A surface where charged side chains sit among exposed hydrophobic ones poses a chemical problem: a binder has to cover the greasy parts without stranding a charge away from water. The largely helical site considered here is such a surface, on a bacterial nucleotidyltransferase substrate binding protein-like protein, and the binder is an antibody Fv. All structures and binding outcomes on this page come from prediction, not measurement.

Target sequence: MSEISIEPLKLTIAALEQGLSEHEQYPQLLTVRDGVIQRFEIAMDVSRQLLIRVLKEVFFIEEASARKDTFREAAQVGLFADVEAWLGYLAARNRTSHTYDSAIADQVFAHIPSFLPDARDLYQRLLRHVA

Starting Fv: VH: EVQLVQSGAEVKKPGASVKVSCKASGYTFDHLLLYWVRQAPGQGLEWIGEIDTDYPGKNFNEKFKSRATLTVDTSTSTAYLELSSLRSEDTAVYYCARRQGEYYWGQGTLVTVSS VL: DIQMTQSPSSLSASVGDRVTITCKASQNVKIPLAWFQQKPGKAPKGLIRSRKKRTSGVPSRFSGSGSGTDFTLTISSLQPEDFATYYCQQIMGLVLTFGQGTKVEIK

In silico complex, binder last:
Amino acid sequence: MSEISIEPLKLTIAALEQGLSEHEQYPQLLTVRDGVIQRFEIAMDVSRQLLIRVLKEVFFIEEASARKDTFREAAQVGLFADVEAWLGYLAARNRTSHTYDSAIADQVFAHIPSFLPDARDLYQRLLRHVA
Amino acid sequence: EVQLVQSGAEVKKPGASVKVSCKASGYTFDHLLLYWVRQAPGQGLEWIGEIDTDYPGKNFNEKFKSRATLTVDTSTSTAYLELSSLRSEDTAVYYCARRQGEYYWGQGTLVTVSS
Amino acid sequence: DIQMTQSPSSLSASVGDRVTITCKASQNVKIPLAWFQQKPGKAPKGLIRSRKKRTSGVPSRFSGSGSGTDFTLTISSLQPEDFATYYCQQIMGLVLTFGQGTKVEIK
């Protein structure tokens, strides 16, 4: 079995944390806000890819056709403390292609401060199952 | 390879505290999830808690949560379990263990609590 | 929380026997079950992770299987060095639980 690396998730969480700190210092800079949104998008994508691999290789749960939700399967095996929050983050991630609209960007950004501690929680739950 | 070396046996009186160390080598100390498990004489294995070396990730068995403290010192690649308000029932061999890829266990630390 | 019950508590068998140890979960959940071997006076040693994956250096006579609530560790041809106590372990969310152990004695 190829080794599942937790490193990408750790690095993306660290980058997001740094971006949020910069935004707190420079809240008027839209390039900082947009950078934080991009880091959130990357963290969500990395999280989803890790979940797919862990569900398949550790829990023997194949990614089903479009009828199955990776995030709901992950919750059933204890990988999330709050699946409803994660479904909200997924919805926000799916809107990142529209953040050229500043109102949409602000709506997406509003999820990110609560996402950071939840991403840390996912990291800790995944760490038990990967190398 | 990863090796876990624990501190030596301890004898303590009821009401005291004990601090057991677990030094890791072989791999980098970051990304290391360390479990603490104990085994009373003639008994099975009992999970105490766990710590991620990338603080702040800690989880405890509720039985020990009020008395157990888990810490890491990354500069020395050492994790610590401190158990306070010791009772005779805390007499056990205390193990640290790693579950990241393969399973690695420390050699165990006997803690004896007697008056 | 999920409770793990092992059976039997102890058994005696002869060299060459097939031995089966069962670990039963209190709930029908998809769990990554591990198996450990512990010899007297020694730290536990990992045998199986994720229900059926042998740890490096573990002989092929050890195998794990099962799903749902019932999981098994099988030793296909018992050897004298297999005298030990065996524990199953599950991890579900943030909770880590061991079975109570099964002592295997060689006649």

Binder residues are marked HC (heavy chain) or LC (light chain), and unmarked residues belong to the target. Numbering runs sequentially along each chain and follows no antibody scheme.

In the starting design, which is the first lead, HC D30 and HC D54 form salt bridges with K10, HC E50 forms one with R128, and HC L33 lies against L127 and R128. The light chain covers V58, F59, V77 and H129.

## Candidate 1: HC D52E and LC L94V

Set against the current lead, the variant with HC D52E and LC L94V is indistinguishable in predicted binding. In CDR-H2, the longer acid moves its contact from L127 to Q124. In CDR-L3, valine keeps the leucine's contact with R125 and adds R128. These conservative swaps seem only to redistribute contacts, and neither is kept.

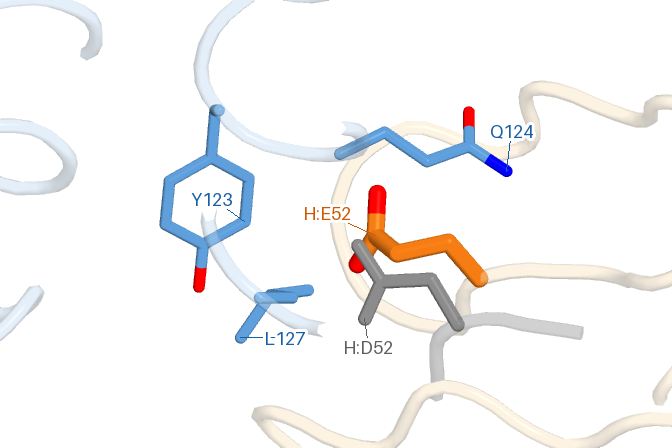
HC D52E near Y123, Q124 and L127, with the old side chain gray, the new one orange and target residues blue. Throughout, dashed lines are the polar contacts of just the one model drawn; some don't hold up in repeat predictions, and the text doesn't count them.

## Candidate 2: HC D30Y

If HC D30Y were made, binding would probably be about the same. This CDR-H1 position gives up its salt bridge with K10, and the tyrosine finds no steady partner. Elsewhere, HC Y55 gains hydrogen bonds to E17 and R120, while HC D54 loses its bond to Y123. The salt bridge may be dispensable, or the new bonds may offset its loss. The lead stands.

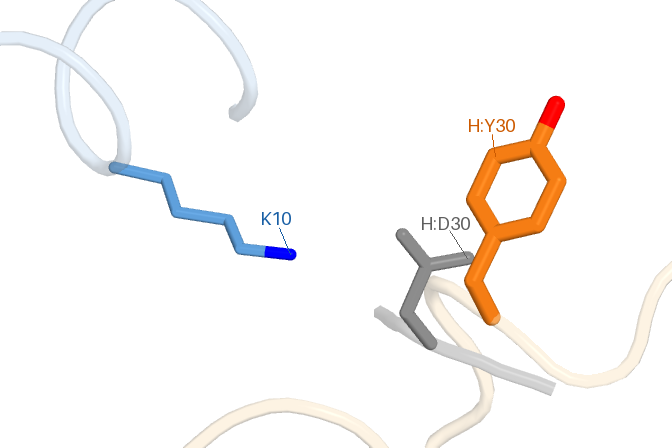
HC D30Y shown with target K10.

## Candidate 3: HC E50S and HC G57N

Computed for HC E50S with HC G57N: much weaker binding. In the lead's CDR-H2, HC E50 pairs with R128 and HC G57 only grazes Q124. The variant has no reliable docked structure. Serine cannot balance the arginine's charge, and asparagine may not fit where glycine does, so either mutation could be responsible. Both are dropped.

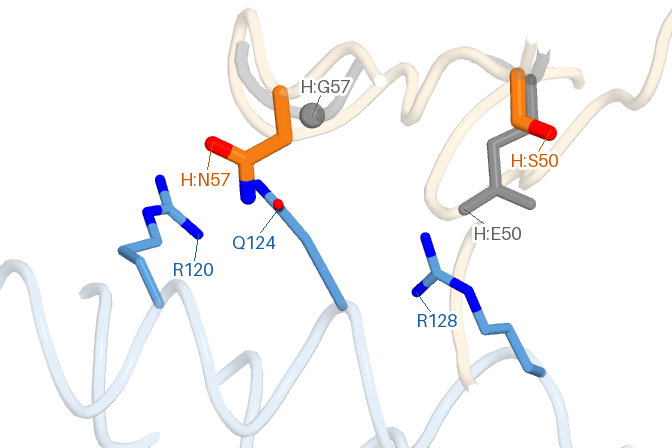
HC E50S and HC G57N laid onto the lead's pose, with R120, Q124 and R128.

## Candidate 4: LC G93F

The LC G93F variant is predicted to bind less well than the current lead. This CDR-L3 glycine sits just within reach of V77, G78, R125 and R128. With phenylalanine there, the Fv cannot be placed with confidence, which suggests too little room for a ring. Glycine stays.

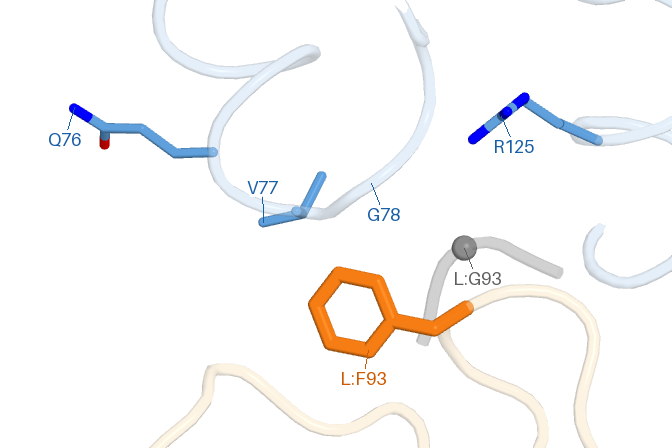
LC G93F with Q76, V77, G78 and R125.

## Candidate 5: LC M92L

Making LC M92L would probably leave binding untouched. The CDR-L3 methionine rests on V77, whereas the shorter, branched leucine only brushes V77 and G78. HC D54 also loses its hydrogen bond to Y123. Close packing at this position appears to matter little, and the lead is unchanged.

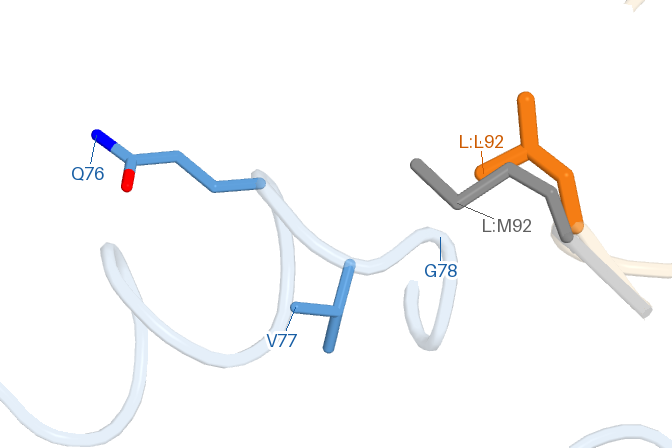
LC M92L beside Q76, V77 and G78.

## Candidate 6: LC G93I

Computed for LC G93I: far weaker binding. The glycine's close approach to the target again gives way to an uncertain pose. Since both an aromatic and a branched aliphatic side chain fare poorly, the loop probably needs the glycine's small size or its backbone freedom. The mutation is discarded.

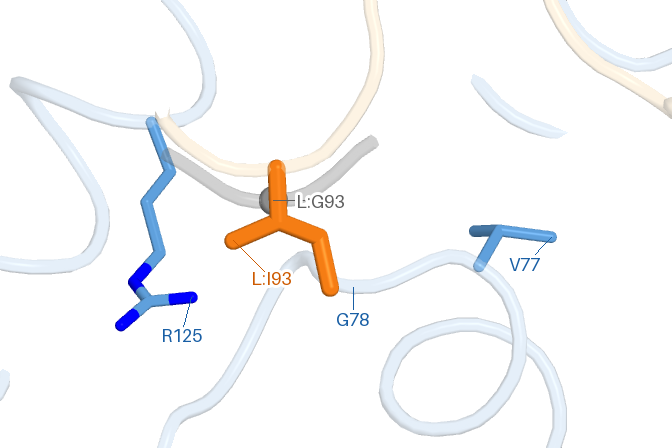
LC G93I with V77, G78 and R125.

## Candidate 7: LC P32V and LC I91V

Against the current lead, the variant with LC P32V and LC I91V shows far inferior predicted binding. Beforehand, the CDR-L1 proline lies on V58 and F59, and the CDR-L3 isoleucine on R128 and H129. Afterwards, no dependable pose emerges. Losing proline may loosen one loop, and trimming isoleucine may leave a gap under the other, but the effects cannot be separated. Neither mutation is kept.

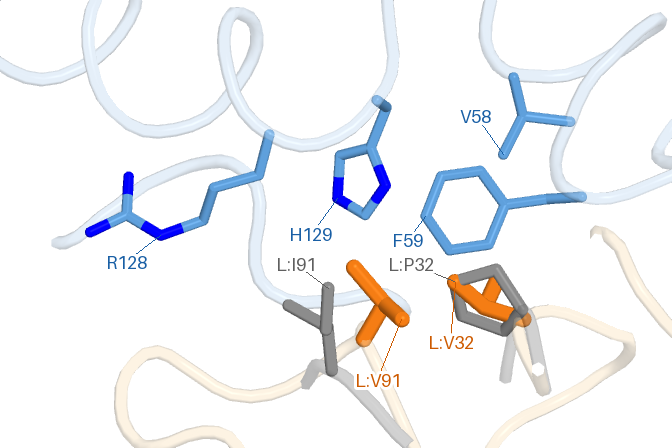
LC P32V and LC I91V laid onto the lead's pose, with V58, F59, R128 and H129.

## Candidate 8: HC D52E and HC Y55F

If HC D52E and HC Y55F were made together, binding would probably improve. HC E52 keeps the aspartate's contact with L127 and adds Q124. HC Y55 has no steady contact in the lead, but HC F55 settles against K10, I13, R120 and Y123. Without a hydroxyl to satisfy, the ring can plausibly bury itself among these side chains.

HC D52E brings no gain in candidate 1, which points toward the phenylalanine, although neither mutation is tested alone. The gain comes despite HC D30 now lying near the like-charged E7. This candidate becomes the lead.

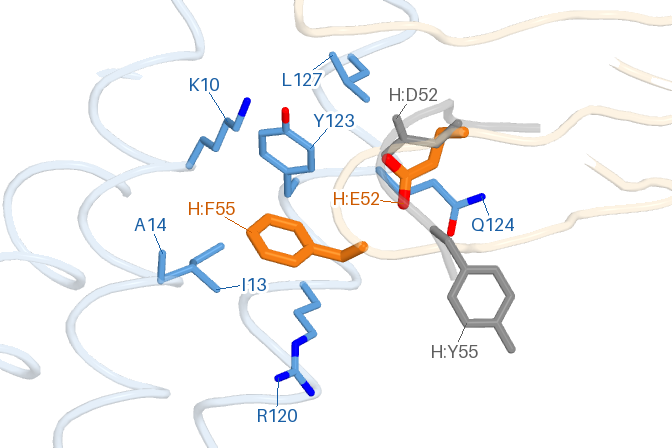
HC Y55F and HC D52E with K10, I13, A14, R120, Y123, Q124 and L127.

## Candidate 9: HC R99T and LC M92F

Computed for HC R99T with LC M92F: essentially unaltered binding. In CDR-H3, the arginine lies against R128 and H129 and hydrogen-bonds to the R128 backbone, while threonine makes no lasting contact. LC F92 extends the methionine's coverage from V77 to G78. A loss and a gain may cancel, or both may be minor. Neither is carried forward.

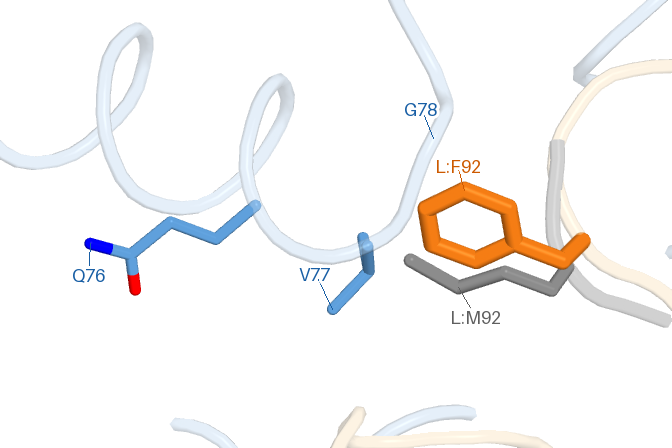
LC M92F beside Q76, V77 and G78.

## Candidate 10: HC D54A and HC Q100P

The variant with HC D54A and HC Q100P is predicted to bind better than the current lead. HC A54 still touches K10 and Y123, but gives up the aspartate's salt bridge and hydrogen bond to them. In CDR-H3, glutamine hardly reaches A131, whereas proline lies against L127, V130 and A131. HC E50 also gains a hydrogen bond to Q124, while HC R99 loses contact with H129 and LC P32 with V58.

Alanine may avoid the cost of desolvating an acid, and proline may stiffen its loop against a hydrophobic patch. The credit belongs to the pair, and both enter the new lead.

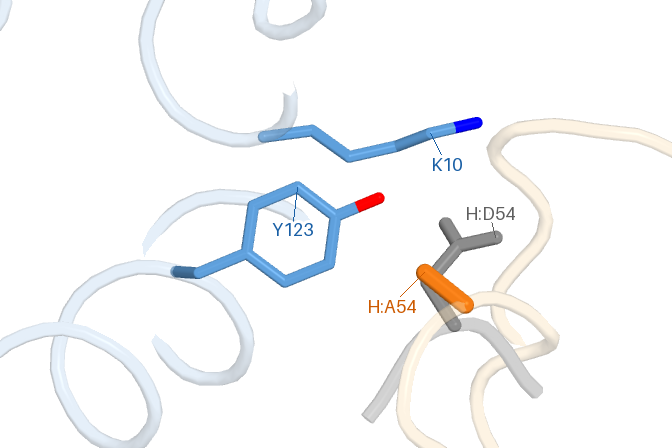
HC D54A with K10 and Y123.

## Candidate 11: HC L32Y

With HC L32Y, binding would probably stay where it is. Leucine and tyrosine alike only skim L127 from CDR-H1, so the added bulk apparently finds little to cover. HC H31 stops packing against E7. The mutation is not kept.

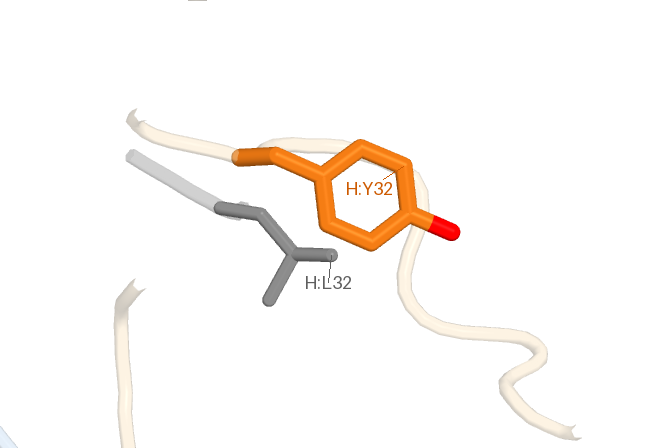
HC L32Y, with no target residue close enough to be drawn.

## Candidate 12: HC E52M

Computed for HC E52M: no real change in binding. Methionine keeps the glutamate's contacts with Y123, Q124 and L127 and adds R120. HC H31 trades its contacts with E7 for Y123, and LC P32 regains V58. The position seems not to need a charge, but the lead keeps its glutamate.

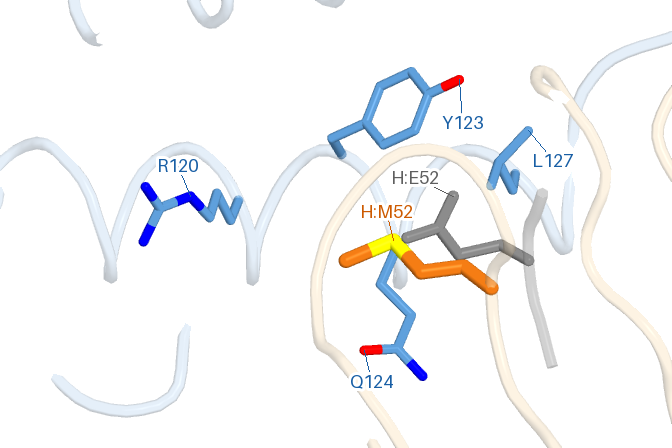
HC E52M with R120, Y123, Q124 and L127.

## Candidate 13: HC G101S

The HC G101S variant and the current lead are indistinguishable in predicted binding. The CDR-H3 glycine only brushes V130 and A131, and serine has no steady contact. HC P100 loses L127, while LC S50 picks up F60. The position looks peripheral, and the lead stands.

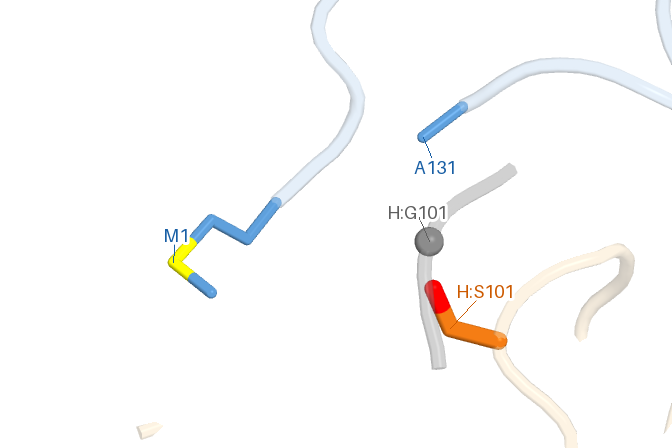
HC G101S with M1 and A131.

## Candidate 14: LC I91Y

If LC I91Y were made, binding would probably be improved. Isoleucine touches R128 and H129, while tyrosine packs on H129 alone. LC I31 gains F59, but HC H31 loses its hydrogen bond to E7, and HC P100 comes away from L127 and V130. An aromatic ring may suit the histidine better, though the contacts do not clearly explain the gain. The mutation is kept.

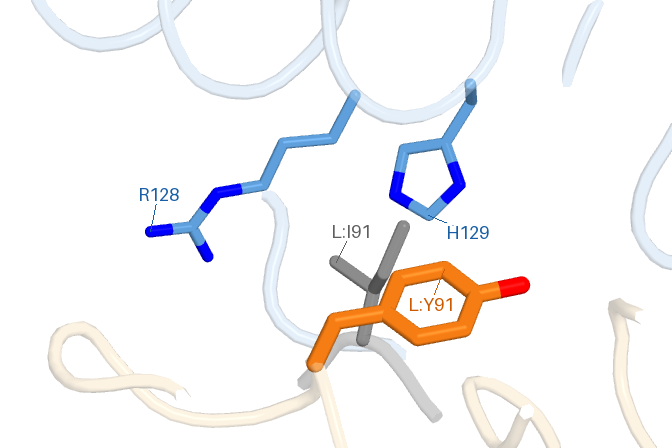
LC I91Y with R128 and H129.

## The resulting design

Candidate 14 is the best design overall, carrying HC D52E, HC D54A, HC Y55F, HC Q100P and LC I91Y. Its interface is modelled with confidence, and its predicted binding is far better than that of the starting Fv.

Final Fv: VH: EVQLVQSGAEVKKPGASVKVSCKASGYTFDHLLLYWVRQAPGQGLEWIGEIETAFPGKNFNEKFKSRATLTVDTSTSTAYLELSSLRSEDTAVYYCARRPGEYYWGQGTLVTVSS VL: DIQMTQSPSSLSASVGDRVTITCKASQNVKIPLAWFQQKPGKAPKGLIRSRKKRTSGVPSRFSGSGSGTDFTLTISSLQPEDFATYYCQQYMGLVLTFGQGTKVEIK

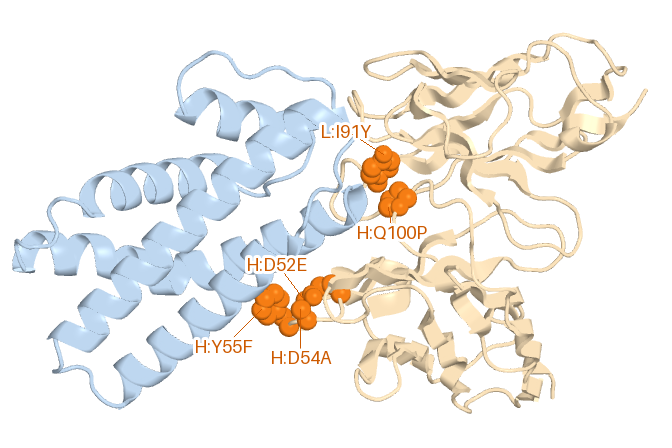
The final complex, with the target pale blue, the binder pale orange and side chains that differ from the start as orange spheres.

## What this target wants

The predictions favor nonpolar cover for the patch around K10, I13 and Y123, with phenylalanine at HC 55 and alanine at HC 54. They also favor proline at HC 100 and a long side chain, acidic or not, at HC 52, though these four gains all arise in paired mutations. Tyrosine at LC 91, against H129, is the only mutation predicted to help on its own.

R128 is central to the modelled interface. It pairs with HC E50, contacts HC L33, HC R99 and HC P100, and takes part in backbone hydrogen bonds with LC G93 and LC L94. The salt bridges to K10 look more negotiable, and HC 32, HC 101 and LC 92 tolerate the changes tried.

The predictions argue against bulk at LC 93. They also favor keeping the acid at HC 50, glycine at HC 57 and proline at LC 32, and not shrinking LC 91, although each of these cautions rests on a double mutant.